Interviewer: How does a binder grip an exposed beta sheet where greasy side chains lie among polar groups and positive charges? That is the problem at this site on CyaY, the iron-sulfur cluster assembly protein from Cupriavidus metallidurans.

The target sequence: MPPLSESEFLALASKALDQLEAAIEAAADAADADVEINRTGNVMELEFEDGSKIIVNSQAPMQELWVAAKAGGFHFRNDGSKWVDTRGGGELYAALSGYMSQQAGVTLTLK

The starting minibinder, 79 residues long: SEKSEVLTFDKDNLFLNINLMITKTIKDFVGEGVDTINITALFKKDVEISDDILRELEDFRKLGLEKGAKKVTITPVQQ

Modelled complex:
Amino acid sequence: MPPLSESEFLALASKALDQLEAAIEAAADAADADVEINRTGNVMELEFEDGSKIIVNSQAPMQELWVAAKAGGFHFRNDGSKWVDTRGGGELYAALSGYMSQQAGVTLTLK
Amino acid sequence: SEKSEVLTFDKDNLFLNINLMITKTIKDFVGEGVDTINITALFKKDVEISDDILRELEDFRKLGLEKGAKKVTITPVQQ
Repeated sequence: MPPLSESEFLALASKALDQLEAAIEAAADAADADVEINRTGNVMELEFEDGSKIIVNSQAPMQELWVAAKAGGFHFRNDGSKWVDTRGGGELYAALSGYMSQQAGVTLTLK
Repeated sequence: SEKSEVLTFDKDNLFLNINLMITKTIKDFVGEGVDTINITALFKKDVEISDDILRELEDFRKLGLEKGAKKVTITPVQQ
């Protein structure tokens, strides 16, 4: 797949963040967990009840979504259908479910 | 031109602050037309500088180059 232009990538990333936000809200509601979501442009911030946070932001020069969580810094690339960890950590929704569950103290499953 | 900045990190929200503070510094310096970016990442005593931290700093160094800087240095320092 040819590389995206910056504007094409930003649109793809914005859509991915929109979809992720909806999935997070659904997962938090299903688990009766409090997750505060704040979004400013290409940065989405999750705040958990213990005050810890996760950010997800797009990095257009790399064509990646970057995640910063208590567990570490993780980077995801789109393979045409899904976002996959550049260091072999799997698919974004599964990985972020793990990061969020650690910080929420309950199982959260993004779908 | 060349510009230097010291960014300080403690253990609270460590990777979040690495991401946000370094991303902002690179964006601001590139926007000002700075060609050579020098960042000192100062880690407080309660932070162990791990391989995960070093790997993340290297990715931010590459990000600075991809955003248009000609040279980027990010130097970890233990307080």

Designer: It lays two helices across the site. The first covers target Lys53, Ile55 and Asn57; the second runs from target Arg87 past His75 and Trp66 to Pro61. All structures and binding effects here are computed, with no experimental test.

Interviewer: Binder Glu66 rests against target Pro61 and Met62. Briefly: E66K and binding?

Designer: Improves it, in the prediction, so this becomes the running best. Lysine touches the same two residues, and the contacts don't explain the gain. A positive charge may suit a target that is acidic overall.

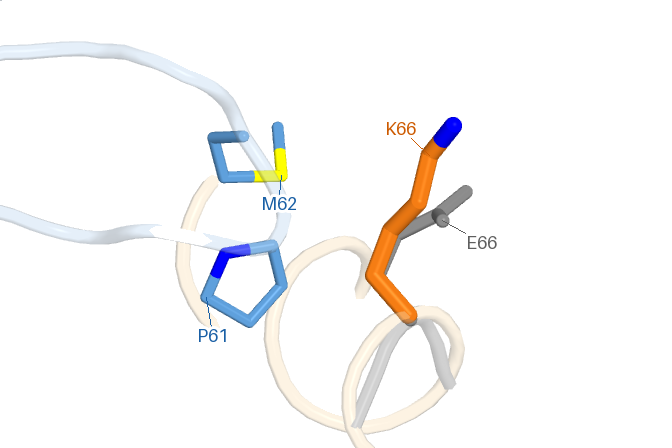
E66K beside target Pro61 and Met62, with the old side chain gray, the new one orange and target residues blue. Throughout, dashed lines are the polar contacts of just the one model drawn; the text follows the consensus of the predictions, so the two can differ.

Interviewer: Binder Arg55 lies near target Arg87, a like charge. Binder Glu56 and Asp59 hydrogen-bond to target His75, and Asp59 also pairs with Arg87. Give me a call on R55Q/E56N/D59E: keep, cut, or indifferent?

Designer: Indifferent; predicted binding is flat, and the running best stays. Gln55 hydrogen-bonds to target Arg87 and Asn56 to the target's Gly73 backbone, but both His75 bonds disappear and Glu59 approaches the target's negative Glu64. Gains and losses may cancel.

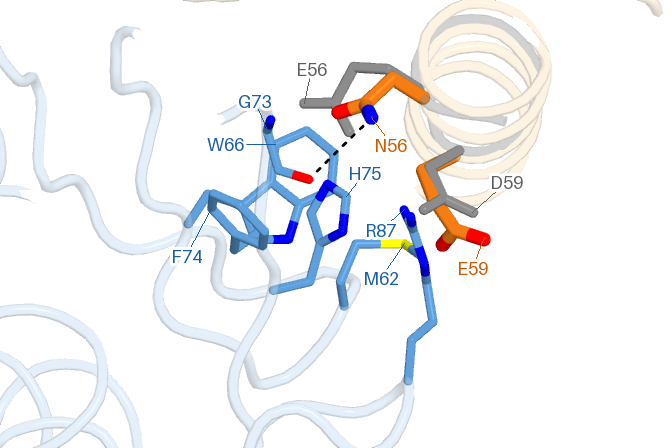
D59E and E56N near target Trp66, Gly73, His75 and Arg87.

Interviewer: Binder Phe15 covers target Gly72 and Gly73, while Arg55 neighbors target Arg87 and Lys66 meets target Pro61 and Met62. Does F15L/R55Q/K66V confer improved recognition of the target?

Designer: No, modeled recognition worsens greatly. The binder cannot be placed reliably, so there are no new contacts to read. Glycines expose backbone that a flat ring can cover, which makes losing Phe15 a suspect, but three things change together.

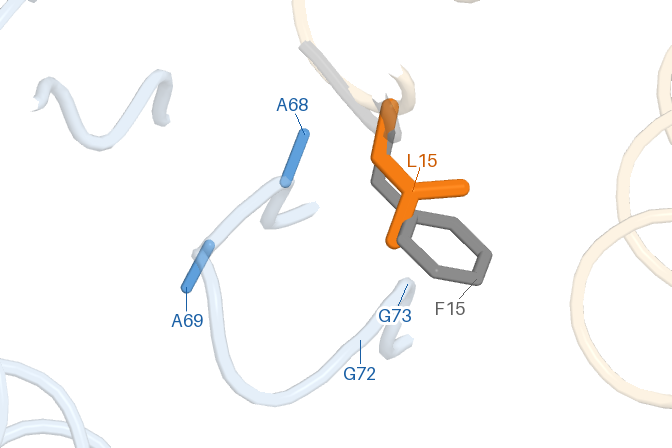
F15L near target Ala68, Ala69, Gly72 and Gly73.

Interviewer: On either side of that ring, binder Asn13 hydrogen-bonds to the target's Lys53 backbone, and Asn19 to target Asn57. Does N13D/F15T/N19Y give better affinity than the running best has?

Designer: No, far poorer predicted affinity. Asp13 has no stable contact, and Thr15 reaches only target Gly72. Tyr19 adds contacts with target Trp66, Ala68 and Gln59, but binder Thr23 and Asp59 lose hydrogen bonds. The missing ring and the tyrosine's bulk could both contribute.

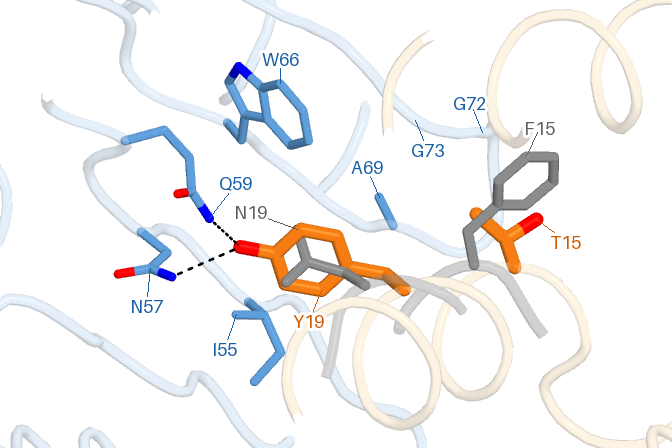
N19Y and F15T near target Ile55, Asn57, Gln59, Trp66 and Gly72.

Interviewer: Back to binder Arg55, beside the target's positive Arg87. Does R55D alone bring about stronger binding?

Designer: No; computed binding about matches the running best, which stands. Aspartate only grazes Arg87, although binder Glu56 gains a salt bridge to it. Removing the repulsion is apparently not enough.

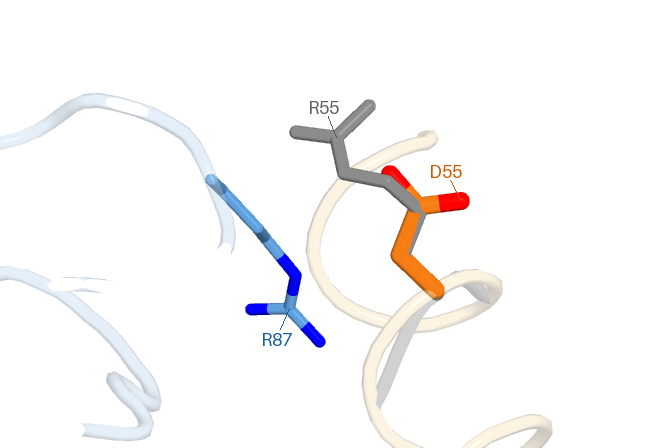
R55D beside target Arg87.

Interviewer: Binder Asn13 and Asn19 bond to target Lys53 and Asn57, and binder Lys67 leans on target Pro61. Is N13E/N19I/K67M expected to increase affinity?

Designer: No; a decrease is expected. Met67 keeps the proline contact, but Glu13 merely brushes the target, and Ile19 shifts to target Ala68. Both asparagines' hydrogen bonds go, as does the one from binder Thr23 to target Gln59, which plausibly loosens the first helix.

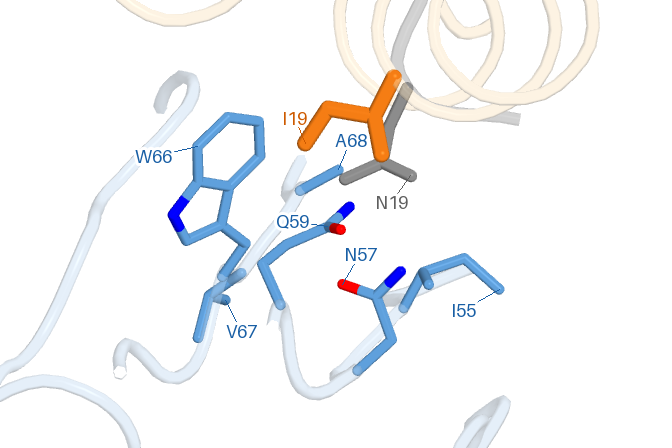
N19I near target Ile55, Asn57, Gln59 and Ala68.

Interviewer: Binder Asn19 also lies against target Ile55, and Lys66 against target Pro61 and Met62. Briefly: N19T/K66L and binding?

Designer: Impairs it, as modeled. Leu66 retains both partners, whereas Thr19 loses its own and hardly reaches target Ala68. Binder Asn13, Leu20 and Thr23 lose contacts too. Threonine may be too short to reach target Asn57, though losing the lysine's charge could also matter.

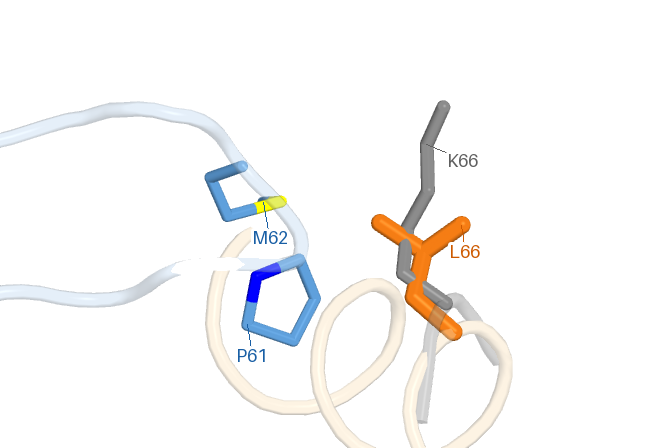
K66L beside target Pro61 and Met62.

Interviewer: Binder Phe60 sits against target Trp66, with Asn13 still at the target's Lys53 backbone and Lys66 at its Pro61 and Met62. Your call on N13L/F60L/K66F: keep, cut, or indifferent?

Designer: Cut; predicted binding worsens sharply. Each new side chain touches the same partners, but leucine cannot make Asn13's hydrogen bond. Binder Asn19 also loses its bond to target Asn57, and Leu16 and Leu20 lose some packing. Lost polar anchoring or a smaller surface against the tryptophan could be responsible.

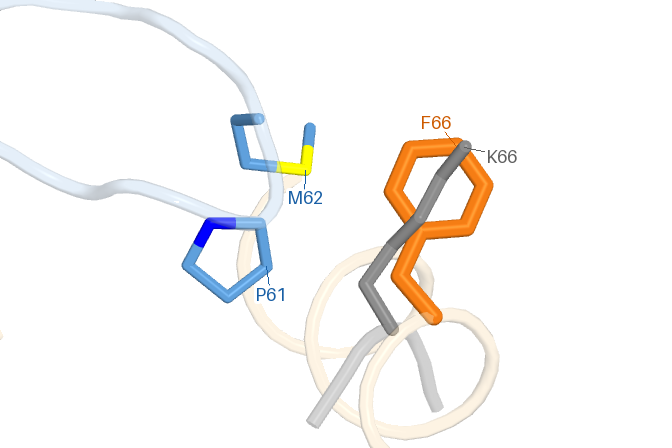
K66F beside target Pro61 and Met62.

Interviewer: Binder Leu16 contacts target Lys53 and Ile55, Arg55 faces target Arg87, and Glu56 meets target Gly73 and His75. Does L16V/R55E/E56T confer improved recognition?

Designer: Yes, predicted recognition improves, making this the running best. Val16 adds target Ile54 and Ala68 to its partners, Glu55 forms a salt bridge with Arg87, and binder Asn13 gains a bond to the target's Gly51 backbone. Thr56 gives up the His75 bond. Valine may seat the helix more snugly, and glutamate may reach where aspartate falls short, but neither is tested alone.

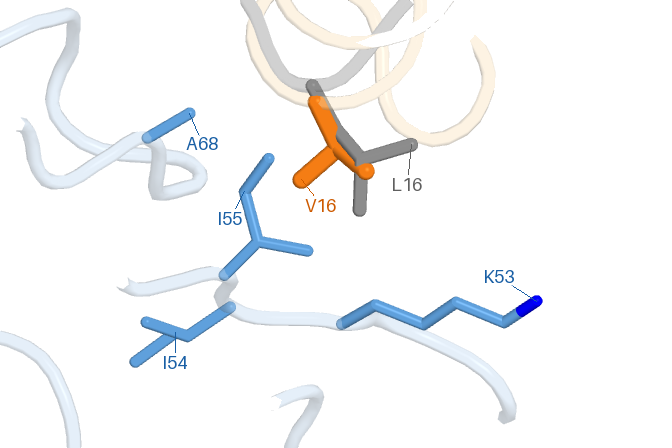
L16V near target Lys53, Ile54, Ile55 and Ala68.

Interviewer: Binder Asn19 still engages target Ile55 and Asn57. Does N19Y by itself give better affinity than this running best has?

Designer: No, slightly poorer computed affinity. Tyrosine leaves those partners for target Trp66, Ala68, Gly73 and His75, hydrogen-bonding to the histidine. Binder Asp59 loses its own bond there and its Trp66 contact, so the ring seems to gain at another residue's expense.

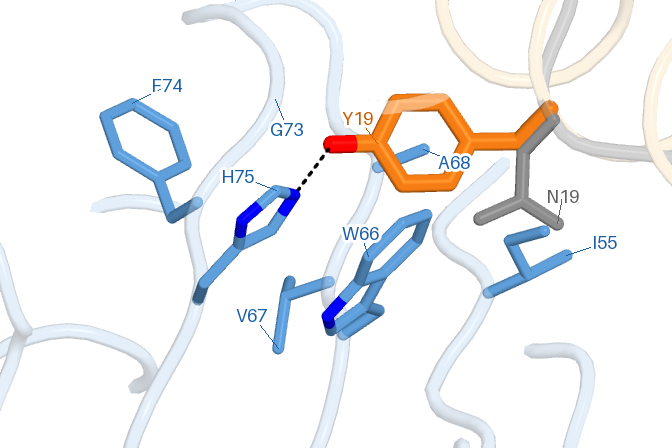
N19Y near target Ile55, Trp66, Ala68, Gly73 and His75.

Interviewer: Binder Val16 nestles among target Lys53, Ile54, Ile55 and Ala68. Does V16K bring about stronger binding?

Designer: No, modeled binding weakens greatly. Lysine loses Ile54 and Ala68 and brings its positive charge close to Lys53. Repulsion, plus the cost of taking a charge out of water into a greasy patch, is the likely reason.

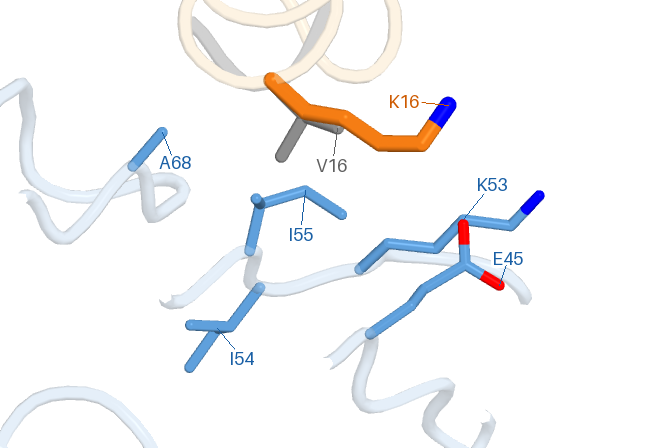
V16K near target Glu45, Lys53, Ile54, Ile55 and Ala68.

Interviewer: Binder Thr8, in a strand, and Phe29, in the first helix, make no lasting contact with the target. Is T8I/F29L expected to increase affinity?

Designer: No; little change is expected, and neither replacement is kept. The new side chains also stay off the interface, which probably explains it.

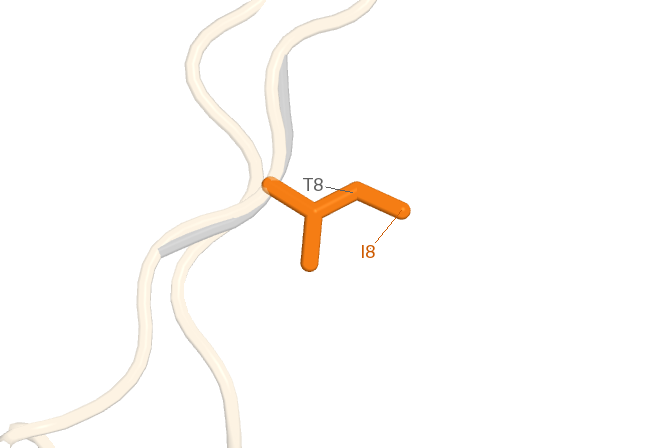
T8I, with no target residue close enough to draw.

Interviewer: Binder Asn13 now bonds to the backbones of target Gly51 and Lys53. Briefly: N13D and binding?

Designer: Essentially no predicted effect, so asparagine stays. Aspartate keeps the Lys53 bond, and the Gly51 bond appears dispensable. Since N19Y alone costs little, suspicion for the N13D/F15T/N19Y round shifts toward F15T, though the single replacements sit in a different background.

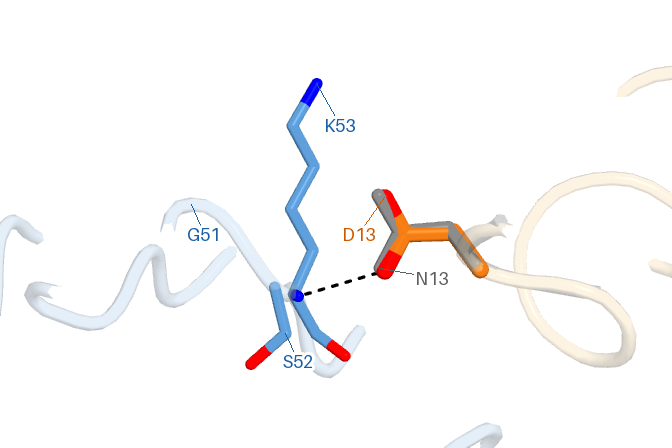
N13D beside target Gly51, Ser52 and Lys53.

Interviewer: Binder Thr56 only skims target Gly73, and Lys67 scarcely meets target Gln59 and Pro61. Give me a call on T56E/K67A: keep, cut, or indifferent?

Designer: Keep; predicted binding improves. The restored Glu56 rests on Gly73 and hydrogen-bonds to target His75, while binder Ala67 and Lys66 both settle against Pro61. The recovered bond, a closer fit around the proline, or both could account for it.

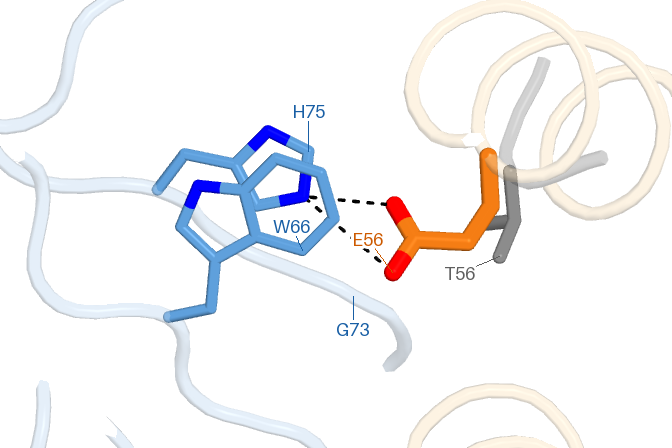
T56E near target Trp66, Gly73 and His75.

Interviewer: Which design ranks highest overall?

Designer: That one, carrying L16V/R55E/E66K/K67A. It is predicted to bind far better than the start, with a confidently modeled interface.

Its sequence: SEKSEVLTFDKDNLFVNINLMITKTIKDFVGEGVDTINITALFKKDVEISDDILEELEDFRKLGLKAGAKKVTITPVQQ

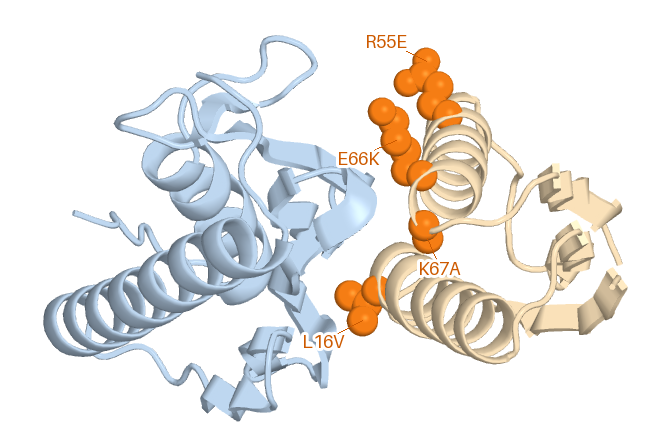
The final complex, with the target pale blue, the binder pale orange and side chains that differ from the start as orange spheres.

Interviewer: So what does this target want from a binder?

Designer: Along the binder's first helix, the predictions favor a ring at 15 over target Gly72, compact hydrophobic Val16 and Leu20 on target Ile55, and small hydrogen-bonding side chains at 19 and 23 for target Asn57 and Gln59. In the preceding loop, asparagine or aspartate at 13 can hold the target's Lys53 backbone.

On the second helix, they favor acidic Glu55, Glu56 and Asp59 facing target Arg87 and His75, hydrophobic Phe60 and Leu63 on target Trp66, and Lys66 and Ala67 at target Pro61. Among the gains, only Lys66's is isolated. They disfavor lysine at 16, tyrosine at 19 more mildly, and combinations that remove the interface's aromatic rings or trade its polar anchors for greasy side chains.